Researcher: The starting design is a nanobody against a putative quinol monooxygenase from Streptomyces hirsutus, possibly one domain of it. Numbering runs sequentially along each chain. How does the design sit?
Target sequence: MSQMALCVRFTLRDGAGEAFDELVREAAAAVLEREPGTLVYARSEVQGAPNQRLFFELHADRVAFDEN
Starting design: EVQLVESGGGLVQPGGSLRLSCAASGFTLDFYVLAWFRQAPGKEREGVSGISTIDGSTYYADSVKGRFTISSDNAKNTVYLQMNSLRPEDTAVYYCARGYLGRFSIRRESRYFYWGKGTLVTVSS

The two are predicted to dock like this:
């Protein structure tokens, strides 16, 4: 059994960072409540690159990953 | 406020074609997964097709592969479902739904938090 991950780097247009961050916050609340097999749904800022975000999902196994 | 408005449903003969539209408002299609679901009378709602607007990836239920095509026009904030070779079994209310970015699946409704009211497609002689 292996955990499954998704990692995506977004380059956002100027001024879109706050909207993107709020979208992920809203989504994370809903996803983590509804999907016990989804362990991480989150984003991170990139040091020195204010228009970039790293986005992460971590799933408990392939079954959890495939169910979505 | 987020809204999804479906259109293009109607009565069509078997073998015919219809194109459904889902007009989105209250958000842009930049960072979302959009999908079509359908529900026939007396049946559970099922996923039909989906598209990730991030990279254009598309997904189809096995029952519609080769007959249905999903696409998006981000400039018009609209997602389309082209339905060809329609069968009586395709009769259903078709719903457009928005999910958040991330791992995409049309097998479950859990990632789709905003739904349109649906458009009826009837395939009958």

Modeller: All three binding loops touch the target. The binder's Phe31 and Tyr32 (first loop) and Ile54 (second) meet a greasy patch containing the target's Phe10, Leu12, Phe20 and Leu23. Tyr100 and Leu101, in the long third loop, join them there. Further along that loop, Arg108 pairs with the target's Glu67, and Arg111 with its Glu35 and Glu57. Asp30 pairs with the target's Arg13. These structures are computed, and so is every gain, loss or tie we discuss; nothing here has been measured.

Researcher: The first mutant combines Phe31 to Ile, Leu101 to Pro and Arg103 to Lys. Is it an improvement over the starting design for binding the target?

Modeller: Yes, a predicted improvement, and it becomes the best design so far. Phe31 touches Leu12 and Phe20; Ile31 touches Ala19, Phe20 and Leu23. Pro101 gives up Phe10 and Phe55 but keeps Phe20, Leu23 and the backbone hydrogen bond to Tyr41. Lys103 keeps its backbone bond to Glu57, and its side chain adds hydrogen bonds to the backbone of Phe65 and Asn68. A compact greasy side chain plausibly suits the patch at 31, but the three mutations can't be separated.

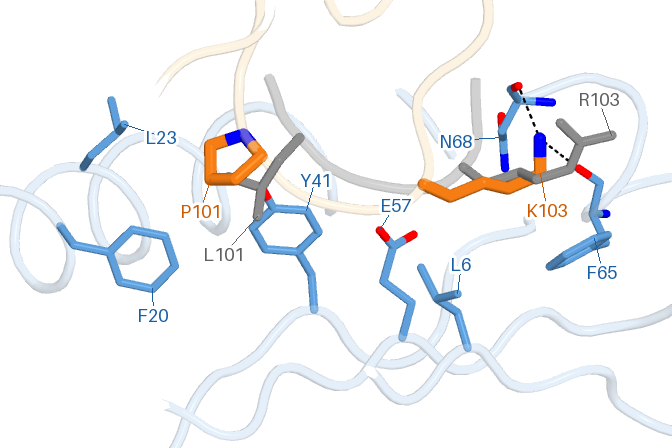
Leu101 to Pro and Arg103 to Lys, with the old side chains gray, the new ones orange and target residues including Phe20, Leu23, Tyr41, Glu57 and Asn68 blue. Only one of the repeated predictions is pictured each time, with dashes for its possible hydrogen bonds; only those that persist from model to model count as bonds in the text.

Researcher: Next, Asp30 to Ala, Lys103 to His and Arg111 to Leu. Would you expect these to help the binder engage the target?

Modeller: No, the mutant is predicted to engage less well, so the best design so far stands. Before the change, Asp30 touches Arg13, Lys103 bonds along Glu57, Phe65 and Asn68, and Arg111 pairs with Glu35 and Glu57. The mutant's placement is too uncertain to read new contacts. Leucine carries no charge to answer the two glutamates, which may contribute, though the blame can't be divided.

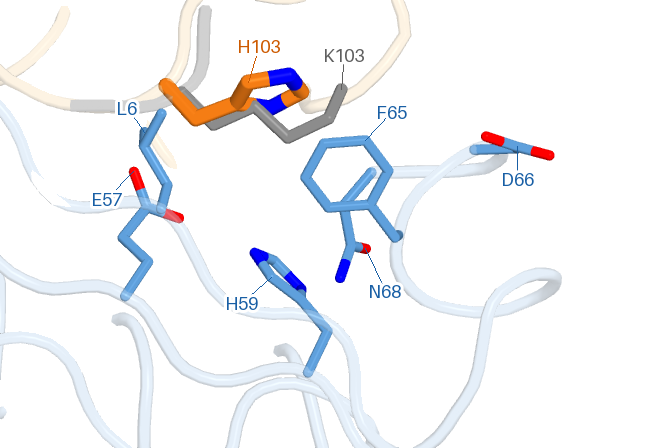
Lys103 to His, near the target's Glu57, His59, Phe65 and Asn68.

Researcher: My supervisor wants this one checked: is the Ile54 to Val mutant a better binder than the best design so far?

Modeller: No, it is predicted to be a poorer binder, and it is set aside. Both side chains rest on the target's Phe10, so the listed contacts don't explain the drop. Valine is slightly smaller, and may simply cover less of the greasy surface.

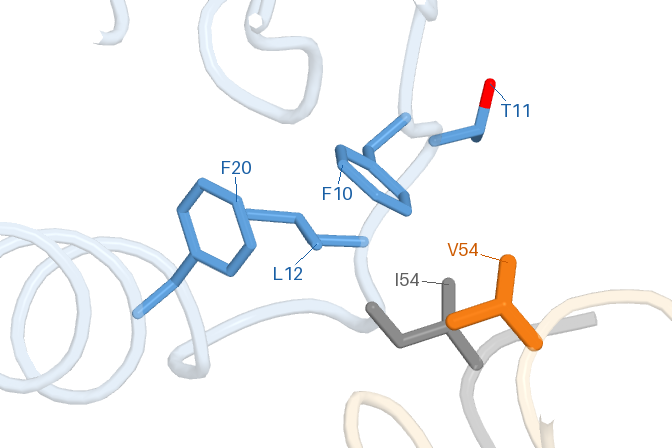
Ile54 to Val, beside the target's Phe10, Leu12 and Phe20.

Researcher: Could Tyr32 to Lys, Pro101 to Gly and Arg111 to Ser together cost the binder some of its grip?

Modeller: Yes, the predicted grip loosens by a large margin, and the mutant is dropped. Tyr32 sits on Leu23, Pro101 on Phe20 and Leu23, and Arg111 pairs with Glu35 and Glu57. No reliable placement replaces those contacts. The set trades greasy surface for a charge at 32 and removes a charge at 111, a plausible double cost, but no single mutation can be blamed.

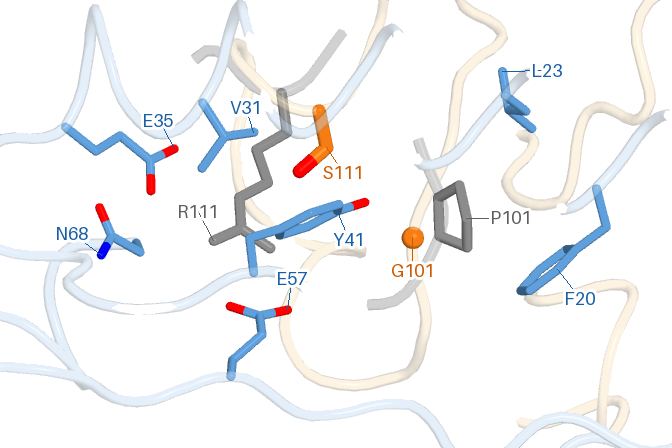
Pro101 to Gly and Arg111 to Ser, with the mutant laid onto the earlier design's pose, near the target's Phe20, Leu23, Glu35 and Glu57.

Researcher: We're deciding which designs to keep. Should the Lys103 to Ser mutant bind worse than the best design so far?

Modeller: No, about the same by prediction, so it isn't carried forward. Lys103 has its bonds to Glu57, Phe65 and Asn68, while Ser103 holds no steady contact. Meanwhile the binder's Phe104 picks up the target's Leu6 and Val8. That new greasy contact may offset the loss.

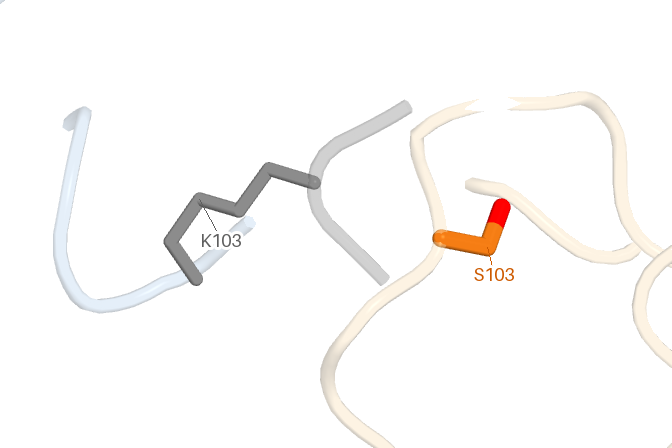
Lys103 to Ser, with the old binder laid onto the new pose and no target residue close enough to be drawn.

Researcher: Is the Phe113 to Tyr mutant a stronger binder than the best design so far?

Modeller: No, the two are predicted to be equivalent, and the best design so far is unchanged. Phe113 lies against Arg34. Tyr113 touches Arg34 and Ala30 and adds a hydrogen bond to Arg34, while Arg108 gains one to Asn68. These extra polar contacts bring no predicted benefit, and the contacts don't say why.

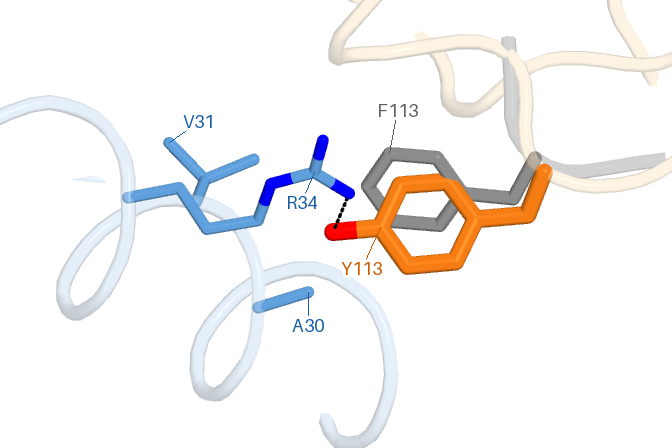
Phe113 to Tyr, beside the target's Ala30, Val31 and Arg34.

Researcher: Now Tyr100 to Trp with Phe104 to Val. Is that an improvement for binding the target?

Modeller: Yes, a large predicted improvement, and this mutant becomes the best design so far. Tyr100 touches Leu23, Glu26 and Ala27; Trp100 moves along to Ala27, Ala30 and Val31. Position 104 has no steady contact before or after, and Asp55 now touches Phe10. Tryptophan's broad aromatic surface plausibly suits this nonpolar stretch, but the pair was tested only together.

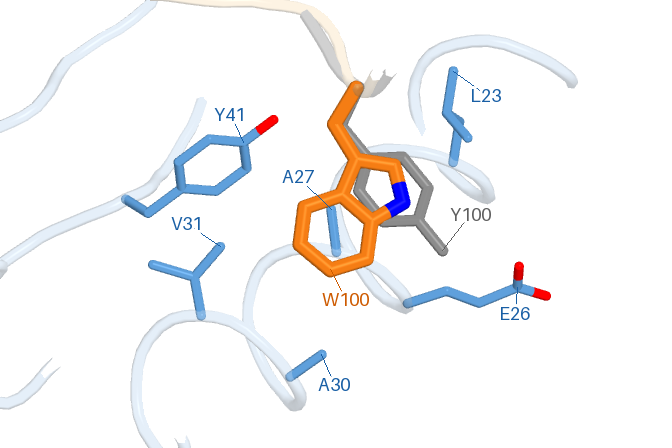
Tyr100 to Trp, near the target's Leu23, Glu26, Ala27, Ala30 and Val31.

Researcher: Would you expect Phe113 to His to help this binder engage the target?

Modeller: No, predicted engagement seems unaffected, and the mutant isn't adopted. Phe113 now only grazes Arg34, and His113 has no steady contact at all. With so little contact to lose, a neutral result is unsurprising. Trp100 also reaches Leu23.

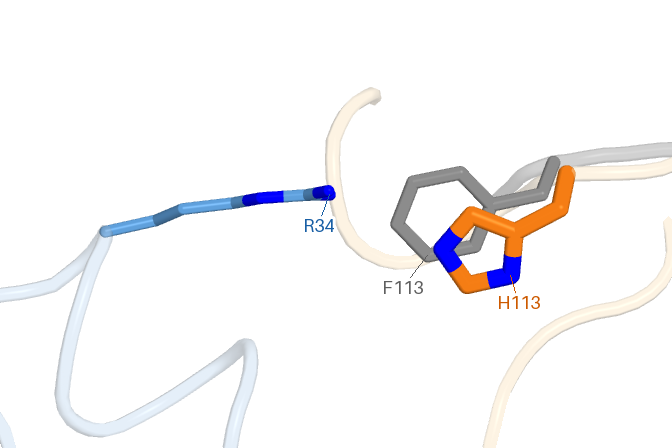
Phe113 to His, beside the target's Arg34.

Researcher: Another for my supervisor: with Ile31 to Trp and Arg108 to Tyr, is this a better binder than the best design so far?

Modeller: No, it is predicted to be a much poorer binder, and it is rejected. Trp31 keeps Ala19, Phe20 and Leu23 and adds Phe10, Leu12 and Ala16. Yet Ile54 loses Leu12 and Phe20, and Asp55 loses Phe10, so the bulky ring may be displacing its neighbours. Tyr108 also gives up Arg108's salt bridge with Glu67. Either mutation could be responsible.

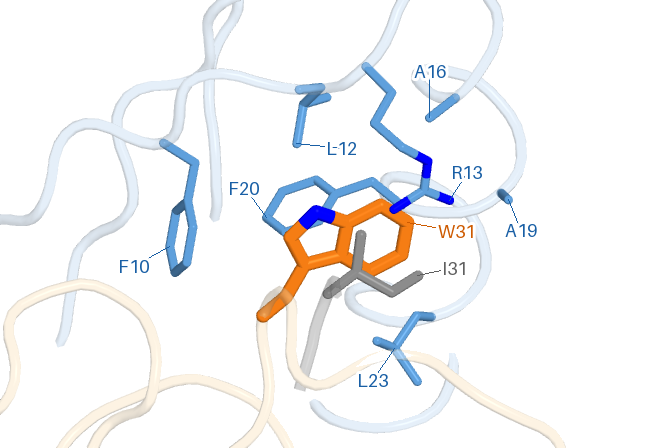
Ile31 to Trp, among the target's Phe10, Leu12, Ala16, Phe20 and Leu23.

Researcher: Could Ile31 to Val, Ser105 to Asp and Arg111 to Lys cost the binder some of its grip?

Modeller: Yes, the predicted grip loosens greatly, and the mutant is discarded. Ile31 sits on Ala19, Phe20 and Leu23, Ser105's side chain bonds to Asn68's backbone, and Arg111 pairs with Glu35 and Glu57. The new placement is unreliable. Lysine keeps the positive charge at 111, so lost charge there can't be the explanation; aspartate adds a negative charge close to Glu67, which may hurt.

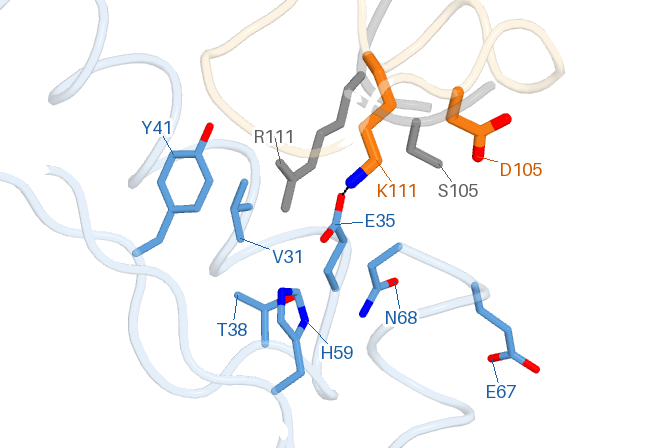
Ser105 to Asp and Arg111 to Lys, near the target's Glu35, Tyr41, Glu67 and Asn68.

Researcher: Should the Gly102 to Tyr mutant bind the target worse than the best design so far?

Modeller: Yes, far worse by prediction, so it isn't kept. Gly102 only brushes the target's Leu6, Phe55 and Glu57, and no trustworthy placement emerges for Tyr102. Glycine has no side chain, so the likely problem is a lack of room for a large one.

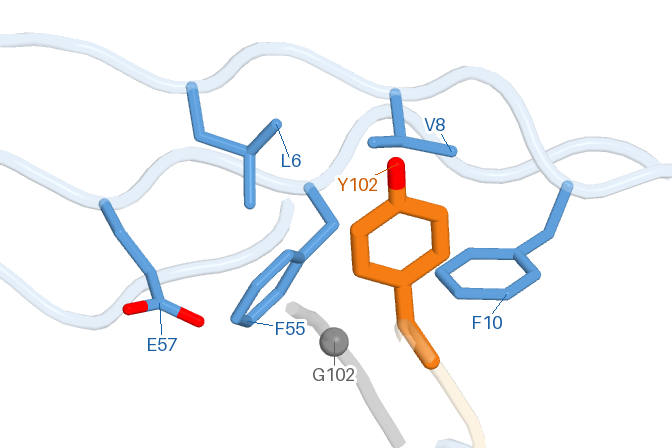
Gly102 to Tyr, near the target's Leu6, Val8, Phe55 and Glu57.

Researcher: Is Gly102 to Ile, with a smaller side chain, a stronger binder than the best design so far?

Modeller: No, it is predicted to be far weaker, and it too is set aside. Glycine's light contacts with Leu6, Phe55 and Glu57 again give way to an uncertain placement. Since this side chain is greasy and not aromatic, size looks a likelier culprit than chemical type.

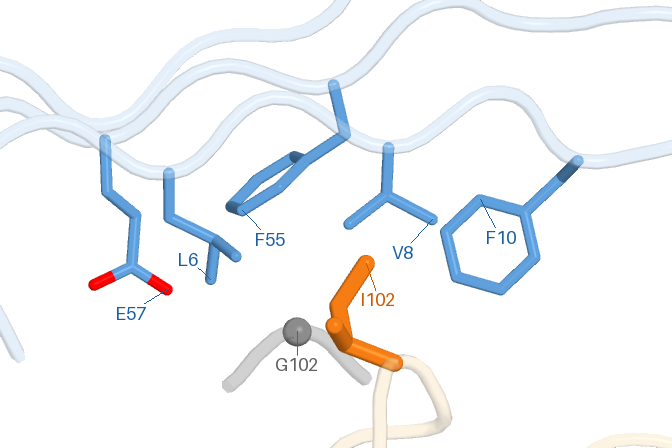
Gly102 to Ile, near the target's Leu6, Val8, Phe55 and Glu57.

Researcher: Asp30 to Tyr, Gly102 to Tyr and Arg107 to Leu come together. Is this mutant an improvement?

Modeller: No, it's a large step backward by prediction, and the best design so far remains. Asp30 pairs with Arg13, Gly102 grazes its three neighbours, and Arg107 lies on Glu67; none has a dependable replacement contact. Tyr102 alone is already predicted to be very harmful, so the other two mutations can't be judged here.

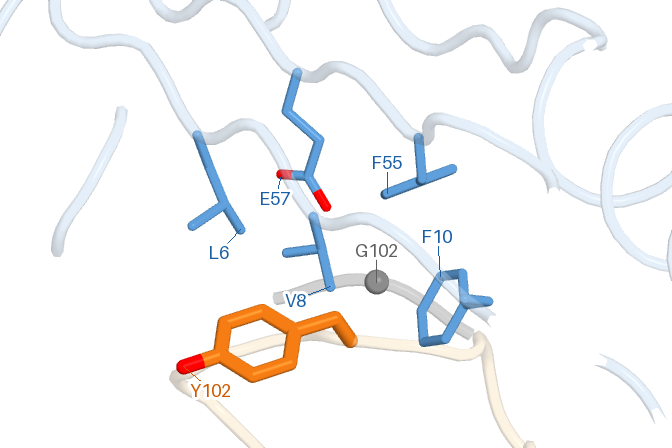
Gly102 to Tyr in the triple mutant, near the target's Leu6, Val8, Phe55 and Glu57.

Researcher: Would you expect Ile54 to Arg with Arg111 to Asn to help the binder engage the target?

Modeller: No, it should hinder engagement severely, according to the predictions, and it isn't carried forward. Ile54 covers Phe10, Leu12 and Phe20, whereas Arg54 touches only Val8. Asn111 hydrogen-bonds to Tyr41 but loses both salt bridges. The whole pose changes too. Putting charge on a greasy patch and removing it beside glutamates both look unfavourable, in unknown proportion.

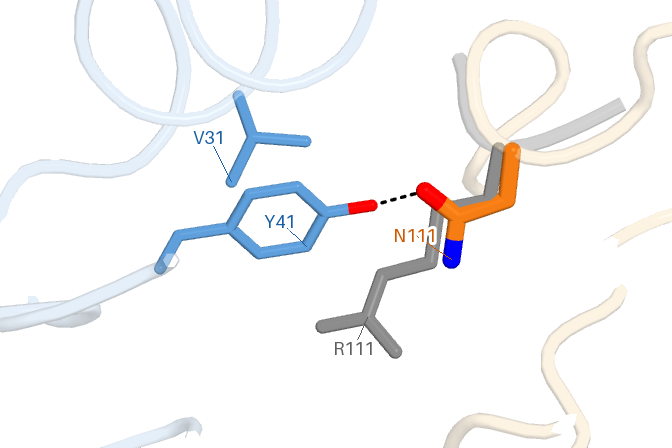
Arg111 to Asn, with the old binder laid onto the new pose, near the target's Val31 and Tyr41.

Researcher: My supervisor asks about position 113 again: is the Phe113 to Asp mutant the better binder?

Modeller: Yes, it is predicted to be the better binder, and it becomes the best design so far. Phe113 barely meets Arg34, and Asp113 makes no steady contact. Elsewhere, Tyr59 and Arg107 gain contacts with Asn68, while Arg108 loses its salt bridge with Glu67. The contacts don't settle the reason; a negative charge in the neighbourhood of Arg34 may help, something neither tyrosine nor histidine supplies.

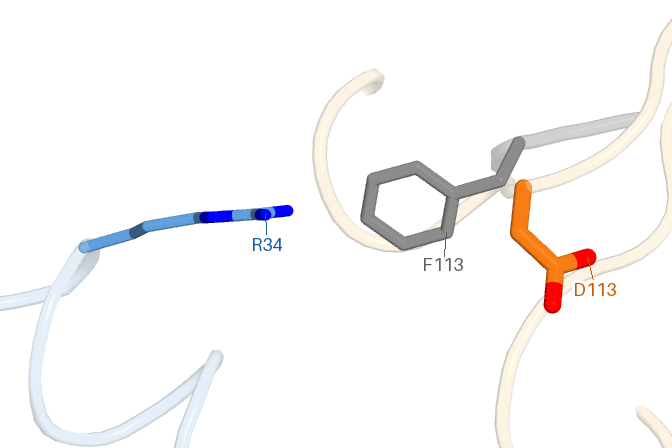
Phe113 to Asp, beside the target's Arg34.

Researcher: Could Ile106 to Thr, Arg108 to Lys and Ser110 to Tyr cost the binder some of its grip?

Modeller: Yes, the predicted grip loosens, and the mutant is dropped. Ile106 barely touches Asn68, and Thr106 has no steady contact. Lys108 pairs with Glu35 and Glu67, but Arg108's hydrogen bonds to the backbone of Ala64 and Glu67 go. Tyr110 bonds to Glu35 in place of Ser110's backbone bond to Arg34. Ile54 also leaves Leu12 and Phe20, perhaps costing greasy contact, though no one mutation is isolated.

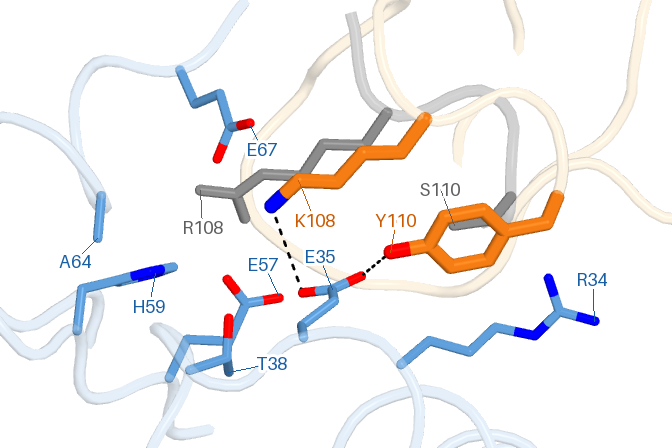
Arg108 to Lys and Ser110 to Tyr, near the target's Arg34, Glu35, Ala64 and Glu67.

Researcher: Should the mutant with Asp55 to Trp and Arg107 to His bind worse than the best design so far?

Modeller: Yes, worse by prediction, so it isn't adopted. Asp55 touches Phe10; Trp55 shifts to Val8. His107 keeps Glu67 but loses Asn68, including a backbone-to-backbone hydrogen bond. Ile31 leaves Ala19 and Leu23, and Ile54 leaves Leu12. Tryptophan's bulk may disturb those neighbours, but histidine's share is unknown.

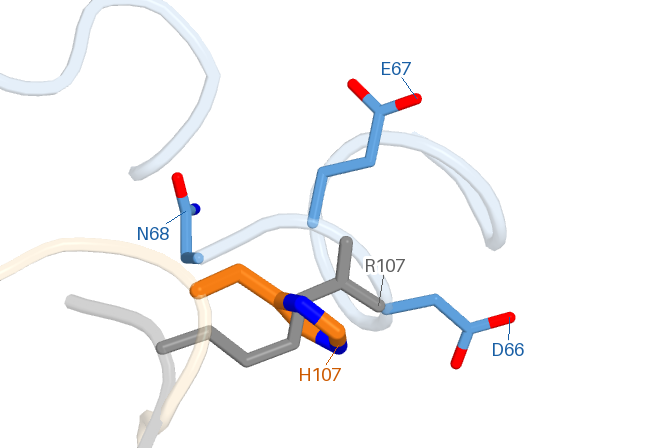
Arg107 to His, near the target's Asp66, Glu67 and Asn68.

Researcher: Which design finishes best, and what does it carry?

Modeller: The Phe113 to Asp mutant, predicted to be far better than the start. It carries Phe31 to Ile, Tyr100 to Trp, Leu101 to Pro, Arg103 to Lys, Phe104 to Val and Phe113 to Asp.
Final design: EVQLVESGGGLVQPGGSLRLSCAASGFTLDIYVLAWFRQAPGKEREGVSGISTIDGSTYYADSVKGRFTISSDNAKNTVYLQMNSLRPEDTAVYYCARGWPGKVSIRRESRYDYWGKGTLVTVSS

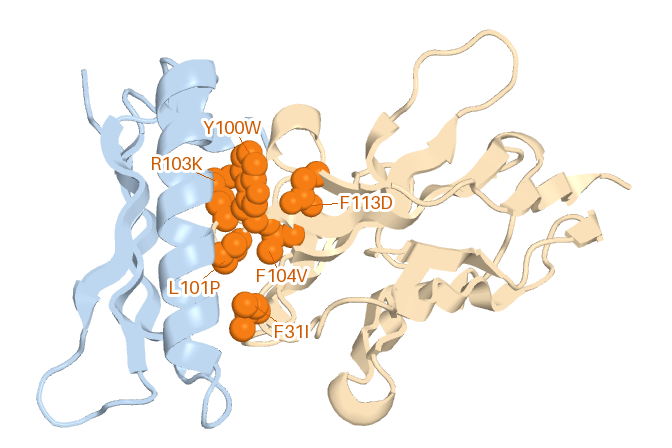
The whole final complex, with the target pale blue, the binder pale orange and the side chains that differ from the start shown as orange spheres.

Researcher: So what does this target want from a binder?

Modeller: The predictions favor a compact greasy contact on the patch around Phe10, Leu12, Phe20 and Leu23. Ile54 is the best-supported part, since even valine alone is predicted to be worse. Isoleucine at 31 and proline at 101 belong to a favorable set, without individual proof. Tryptophan at 100 looks suited to Ala27, Ala30 and Val31, though it arrived with Val104.

Keep glycine at 102: two quite different side chains each fail there alone, by prediction. Keep arginine at 111, facing Glu35 and Glu57; leucine, serine, lysine and asparagine all appear in weaker mutants, but always with other mutations. Arginine at 108 and aspartate at 30, opposite Arg13, deserve the same cautious respect. Position 103 is more forgiving, as serine matches lysine. At 113, aspartate is favored over phenylalanine, while tyrosine and histidine change nothing.

Avoid charge on the greasy patch, bulk at 102, and, more tentatively, tryptophan at 31 or 55.